# Side-chain swaps in a nanobody against a Devosia metallophosphoesterase

The target, a metallophosphoesterase from Devosia or possibly one domain of it: MLIPKFTFASAASVFFTGDTHFGHGSQAKRRGYDDLDEHDNLLIHNWNREVPANGVVFHVGDFAWKTVPQERLEKIFRRLNGKKYLVLGNHDNKAVADLPWAGVDHRMIVQVGSGEDQHEFLLDHYGGRVWYNSHNGVRQLYGHSHNELPSTTAACDVGVDGWMLQPITIADVLAVQREAKITMREVQDLVPGGPRNG

The starting nanobody (VHH): QVQLQESGGGLVQAGGSLRLSCAVSGSLSSILSVGWYRQAPGKQREFVASIDYRDRTQYRDSVKGRFTISRDNAKNTVYLQMNSLKPEDTAVYYCNAFPFTAIVFGGGGGYWGQGTQVTVSS

Residues are numbered sequentially along each chain, without an antibody scheme. Every structure and binding effect here was computed, and none was measured.

In the starting model, CDR1 lay against target W163 and M164. CDR2 reached from M164 and Q166 to the helical residues N46, R49, E50 and D172, while CDR3 touched N147, G162 and the helix bearing A175, V176 and E179. The framework met target G32, Y33, D34 and E38. Each variant was made from the parent sequence, meaning the best design at that point.

## R56->Q, F98->Y and F100->Y

The model suggested that R56->Q, F98->Y and F100->Y together left affinity far lower than before. In CDR2, R56 had formed salt bridges with target E50 and D172, which neutral glutamine cannot do. In CDR3, F98 had rested on target G162 and F100 on A175, V176 and E179, and each ring gained a hydroxyl. The variant could not be placed reliably, and no single swap could be blamed.

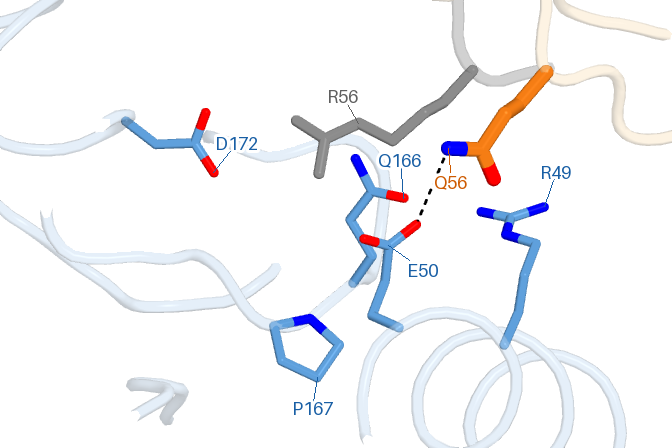
R56->Q near target E50, Q166 and D172, with the old side chain gray, the new one orange and target residues blue. Here and below, any dashes link polar atoms that lie close in one sampled model; the discussion ignores those that don't recur across predictions.

## L32->V, S50->K and I51->P

With L32->V, S50->K and I51->P, predicted affinity fell steeply. L32 in CDR1 had leaned on target W163, while in CDR2, S50 lay against target M164 and I51 grazed it. No dependable pose emerged. A long, charged lysine may have crowded the methionine, or proline may have distorted the strand, but their effects were not separated from the valine's.

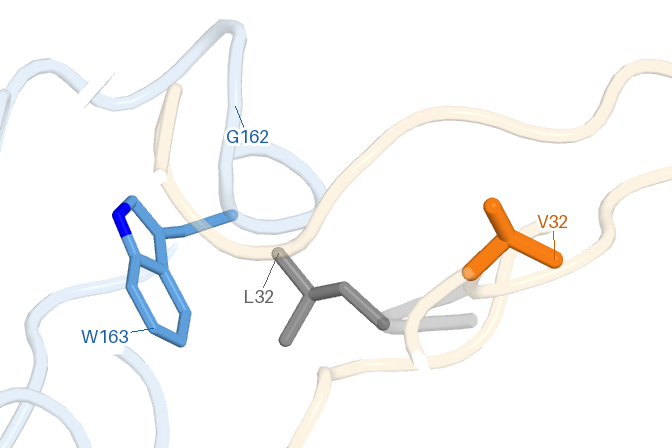
L32->V beside target G162 and W163, with the variant laid onto the earlier design's pose.

## L32->F, S50->N and F100->L

The L32->F, S50->N and F100->L substitutions greatly reduced predicted affinity. Binder N50 still met target M164, but F32 found no stable partner, and L100 only brushed target V176 where phenylalanine had covered A175, V176 and E179. Thinner packing on W163 and the helix plausibly contributed.

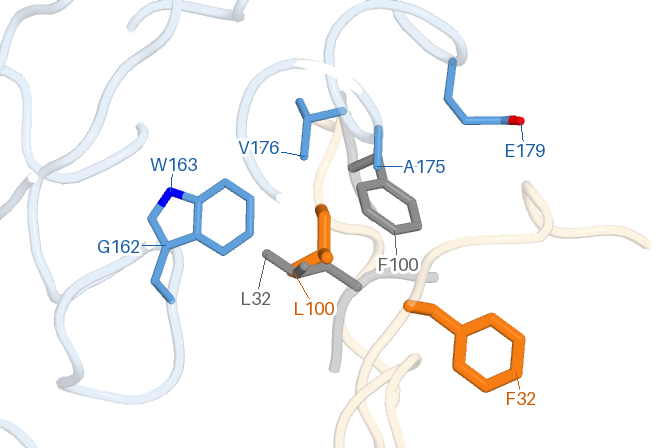
F100->L and L32->F with target W163, A175, V176 and E179.

## R56->K

R56->K rendered the binder less potent in the model. Lysine kept the packing and salt bridge with target E50 but lost Q166 and D172, and framework D61 stopped packing against target E38. Positive charge alone seemed insufficient here, perhaps because arginine's longer, broader end can engage more of this surface.

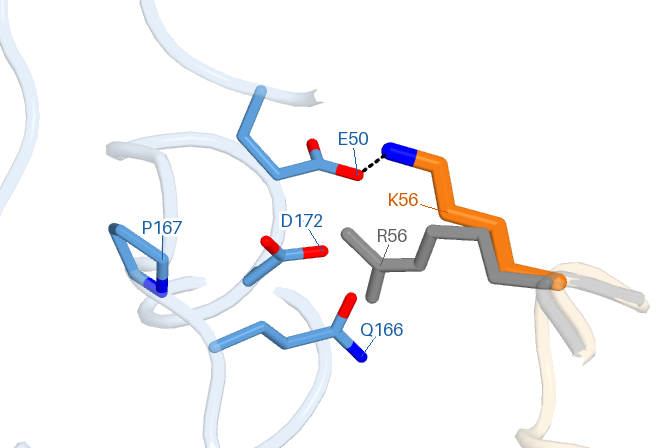
R56->K near target E50, Q166 and D172.

## R54->Y

The model suggested that R54->Y left affinity much lower. This CDR2 arginine had formed a salt bridge with target D172, and with tyrosine the binding pose became uncertain. Since the swap came alone, I inferred that this acidic patch preferred a flexible cation to a neutral ring.

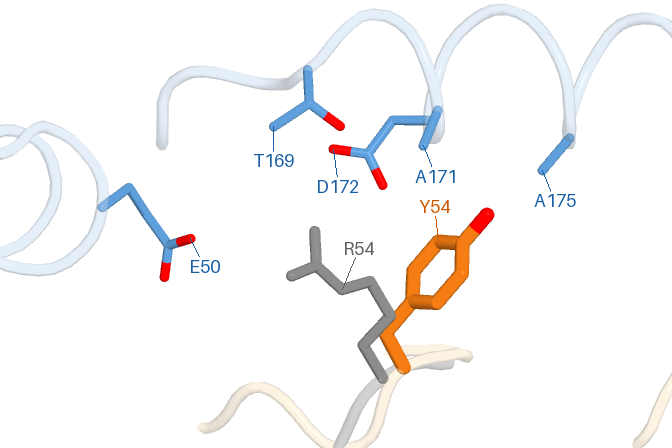
R54->Y near target E50, D172 and A175.

## S30->D, L32->Y and F100->L

Given S30->D, L32->Y and F100->L, affinity was expected to drop sharply. In CDR1, S30 had skimmed target E179, whereas aspartate, which shares that residue's charge, made no lasting contact. Binder Y32 kept target W163, added M164 and hydrogen-bonded to Q166. Binder L100 retained only E179, which T101 now also touched.

Meanwhile, binder Y53 lost target A175, and R56 lost Q166 and D172. The tyrosine's new contacts evidently did not offset the other changes.

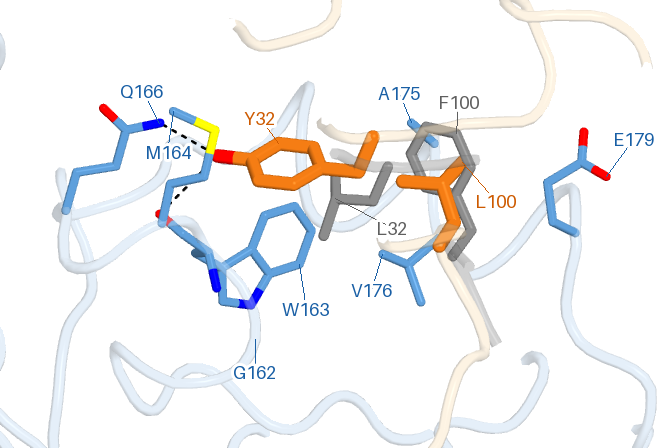
L32->Y and F100->L with target W163, M164, Q166, V176 and E179.

## L32->W

The L32->W substitution severely reduced computed affinity. Leucine had fitted against target W163, but tryptophan yielded no trustworthy pose. Every variant with an aromatic residue at binder position 32 fared badly, and this isolated swap suggested that room for a large ring was limited.

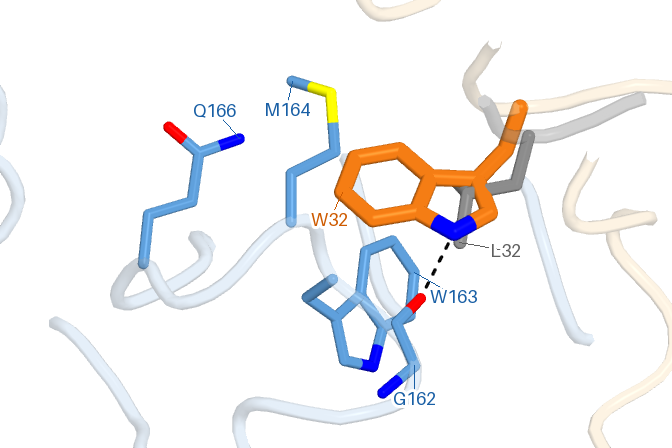
L32->W beside target G162, W163, M164 and Q166.

## D52->S, Y53->F and G106->H

D52->S, Y53->F and G106->H rendered the binder far less potent, by prediction. In CDR2, D52 had touched target M164 and hydrogen-bonded to Q166, while Y53 lay on A175 and hydrogen-bonded to D172. Serine is shorter than aspartate, and phenylalanine lacks tyrosine's hydroxyl, so those bonds were at risk. G106 in CDR3 had no regular partner, though histidine could have restricted the loop. Without a reliable pose, the cause remained open.

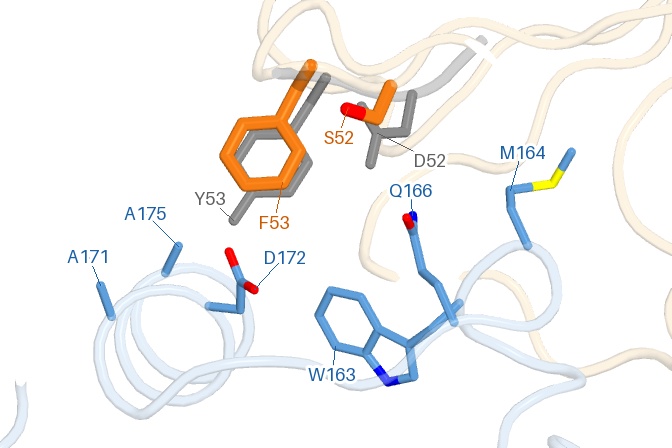
Y53->F and D52->S near target M164, Q166, D172 and A175.

## S30->N, S33->V and F100->Y

The model suggested that S30->N, S33->V and F100->Y left affinity far below that of the parent sequence. Binder S30 had been peripheral, but S33 in CDR1 sat directly against target M164, where branched valine would need more room. Position 100 again gained a hydroxyl by the target helix. The complex was too uncertain to distinguish these effects.

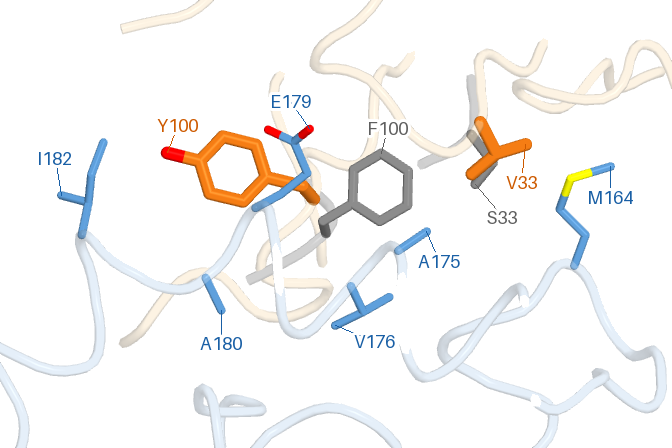
F100->Y and S33->V with target M164, A175, V176 and E179.

## S33->D

With S33->D, predicted affinity decreased greatly. Aspartate lay against target M164 just as serine had, so the contacts did not explain the result. One possibility was the cost of burying a carboxylate beside a nonpolar side chain.

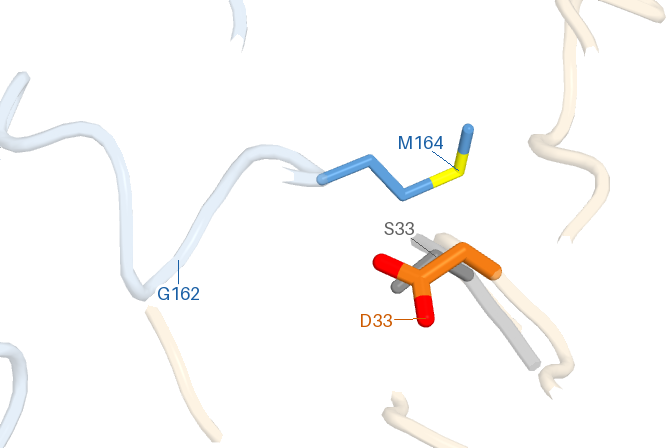
S33->D beside target G162 and M164.

## Q58->N

The Q58->N substitution enhanced predicted affinity. In CDR2, glutamine had hydrogen-bonded to target N46 and the M164 backbone, and had also packed against M164. Asparagine gave up that packing but kept the hydrogen bonds, added another to R49 and settled against L42. One methylene less apparently positioned the amide better between the target's helix and loop. This variant became the parent sequence.

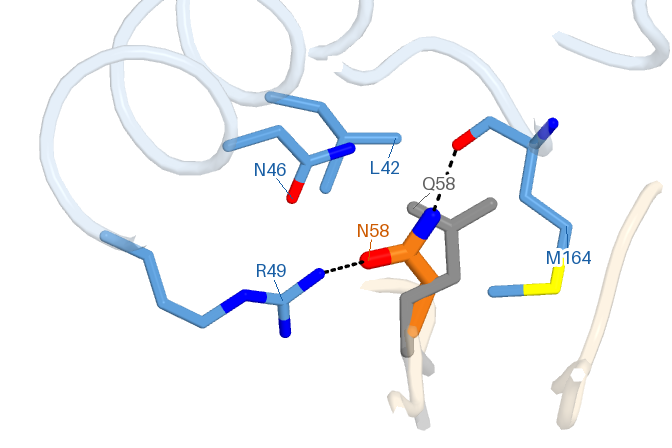
Q58->N among target L42, N46, R49 and M164.

## F100->R

F100->R rendered the binder neither clearly more nor less potent in the model. Phenylalanine in the new parent sequence touched target V176 and E179, whereas arginine touched only E179, without a salt bridge. Binder T101 gained contact with E179, but Y53 lost target A175 and I103 lost W163 and V176. Arginine appeared to be tolerated, but the swap was not kept.

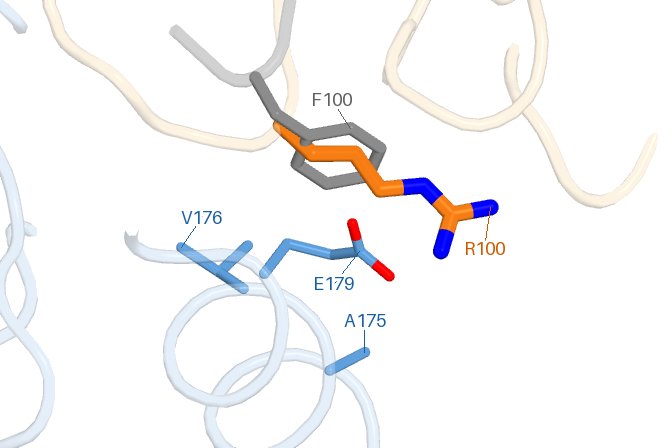
F100->R beside target A175, V176 and E179.

## S29->Y, R56->L and F98->Y

The model suggested that S29->Y, R56->L and F98->Y left affinity lower than before. S29 in CDR1 had grazed target E179, and tyrosine found no steady partner. Binder L56 rested on target R49, abandoning Q166 and the salt bridges with E50 and D172, although binder R54 now paired with E50. Binder Y98 stayed on target G162 and turned its packing with N147 into a hydrogen bond.

Elsewhere, binder Y53 lost target A175, N58 its bond to N46, and R60 its salt bridge with E38. Removing R56 was a plausible contributor, given the lysine result.

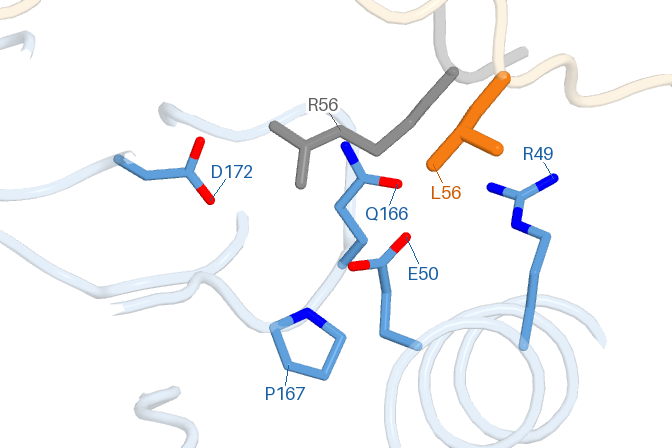
R56->L near target R49, E50, Q166 and D172.

## N58->Q, A102->G and I103->P

After N58->Q, A102->G and I103->P, affinity was expected to decrease. Glutamine resumed its original contacts, forfeiting target L42 and R49. In CDR3, G102 lost alanine's faint touch on target N147, and proline traded isoleucine's packing on W163 and V176 for glancing contact with N147 and P150. Binder F98 also left target N147, and V104 left A180. Undoing the favorable swap at 58 probably mattered, and the loop changes may have added to the cost.

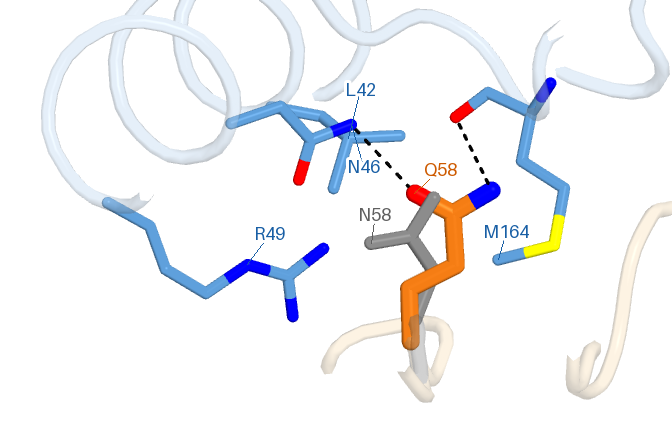
N58->Q among target L42, N46, R49 and M164.

## S29->L

The S29->L substitution reduced computed affinity. Leucine lost serine's marginal contact with target E179, and the pose shifted. Binder L32 and I103 came off target W163 and F98 came off N147, while F100 moved onto W163 and T101 onto V176 and E179. The effect seemed indirect, since the leucine itself had no consistent partner.

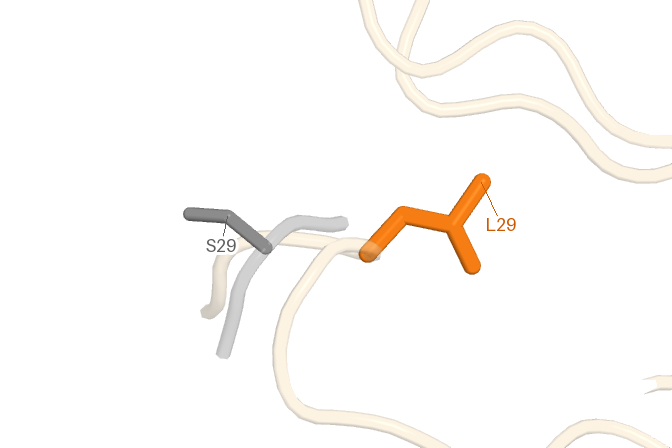
S29->L with the old binder laid onto the new pose and no target residue close enough to be drawn.

## L32->V, F98->I and F100->R

L32->V, F98->I and F100->R rendered the binder more potent in the model. Binder V32 kept target W163, and I98 kept G162 while releasing N147. In a shifted pose, R100 lay along target A175 and V176 and formed a salt bridge with E179, a natural arrangement for a nonpolar stalk with a charged tip. Binder T101 gained target V176 and A180, and F105 gained L149.

Binder Y53 lost target A175, and R56 lost Q166 and D172, so those contacts were dispensable in this pose. Arginine at 100 had been neutral alone, and valine at 32 had appeared in a poor variant, so the credit belonged to the combination. All three swaps were kept.

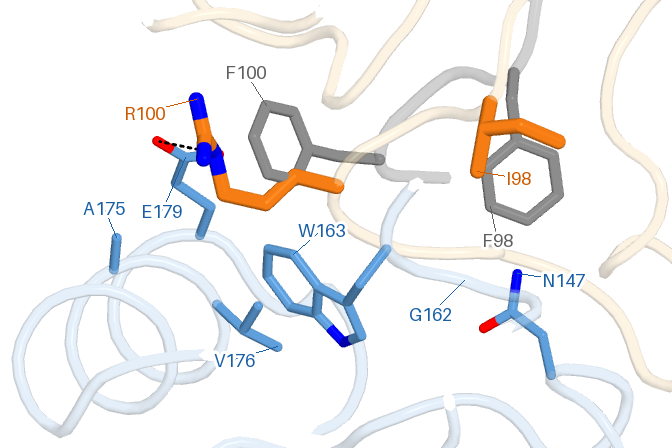
F100->R and F98->I with target N147, G162, A175, V176 and E179.

## The resulting design

The best design carried L32->V, Q58->N, F98->I and F100->R. It had a confidently modelled interface and was predicted to bind far better than the starting nanobody.

Its sequence: QVQLQESGGGLVQAGGSLRLSCAVSGSLSSIVSVGWYRQAPGKQREFVASIDYRDRTNYRDSVKGRFTISRDNAKNTVYLQMNSLKPEDTAVYYCNAIPRTAIVFGGGGGYWGQGTQVTVSS

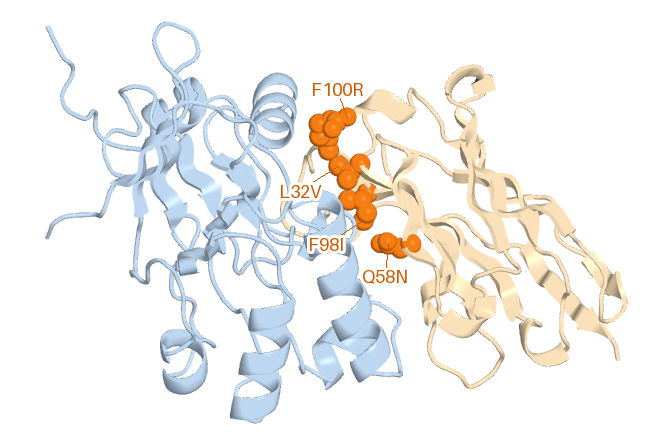
The final complex, with the target pale blue, the binder pale orange and side chains that differ from the start as orange spheres.

## What this target wants from a binder

Around target G162, W163 and M164, the predictions favored modest side chains: valine or leucine at binder position 32, serine at 33, and isoleucine at 98 as part of the final combination. At 58 they favored asparagine, whose short amide linked target R49 to the M164 backbone.

The acidic surface favored arginine at binder positions 54 and 56, which ended up paired with target E50. Arginine also suited 100, facing E179, when accompanied by V32 and I98. Binder D52 and Y53 retained hydrogen bonds to target Q166 and D172, though neither was tested alone. Further support came from framework F47 on target G32 and Y33, from R60 at D34, and from CDR3 packing on L149, P150, V176 and A180, with backbone bonds to N147 and E148.

The predictions argued against aromatic rings at binder position 32, aspartate at 33, leucine at 29, and giving up arginine at 54 or 56, even for lysine at 56. Tyrosine and leucine at 100 appeared only in poorly faring combinations, so the case against them was less direct.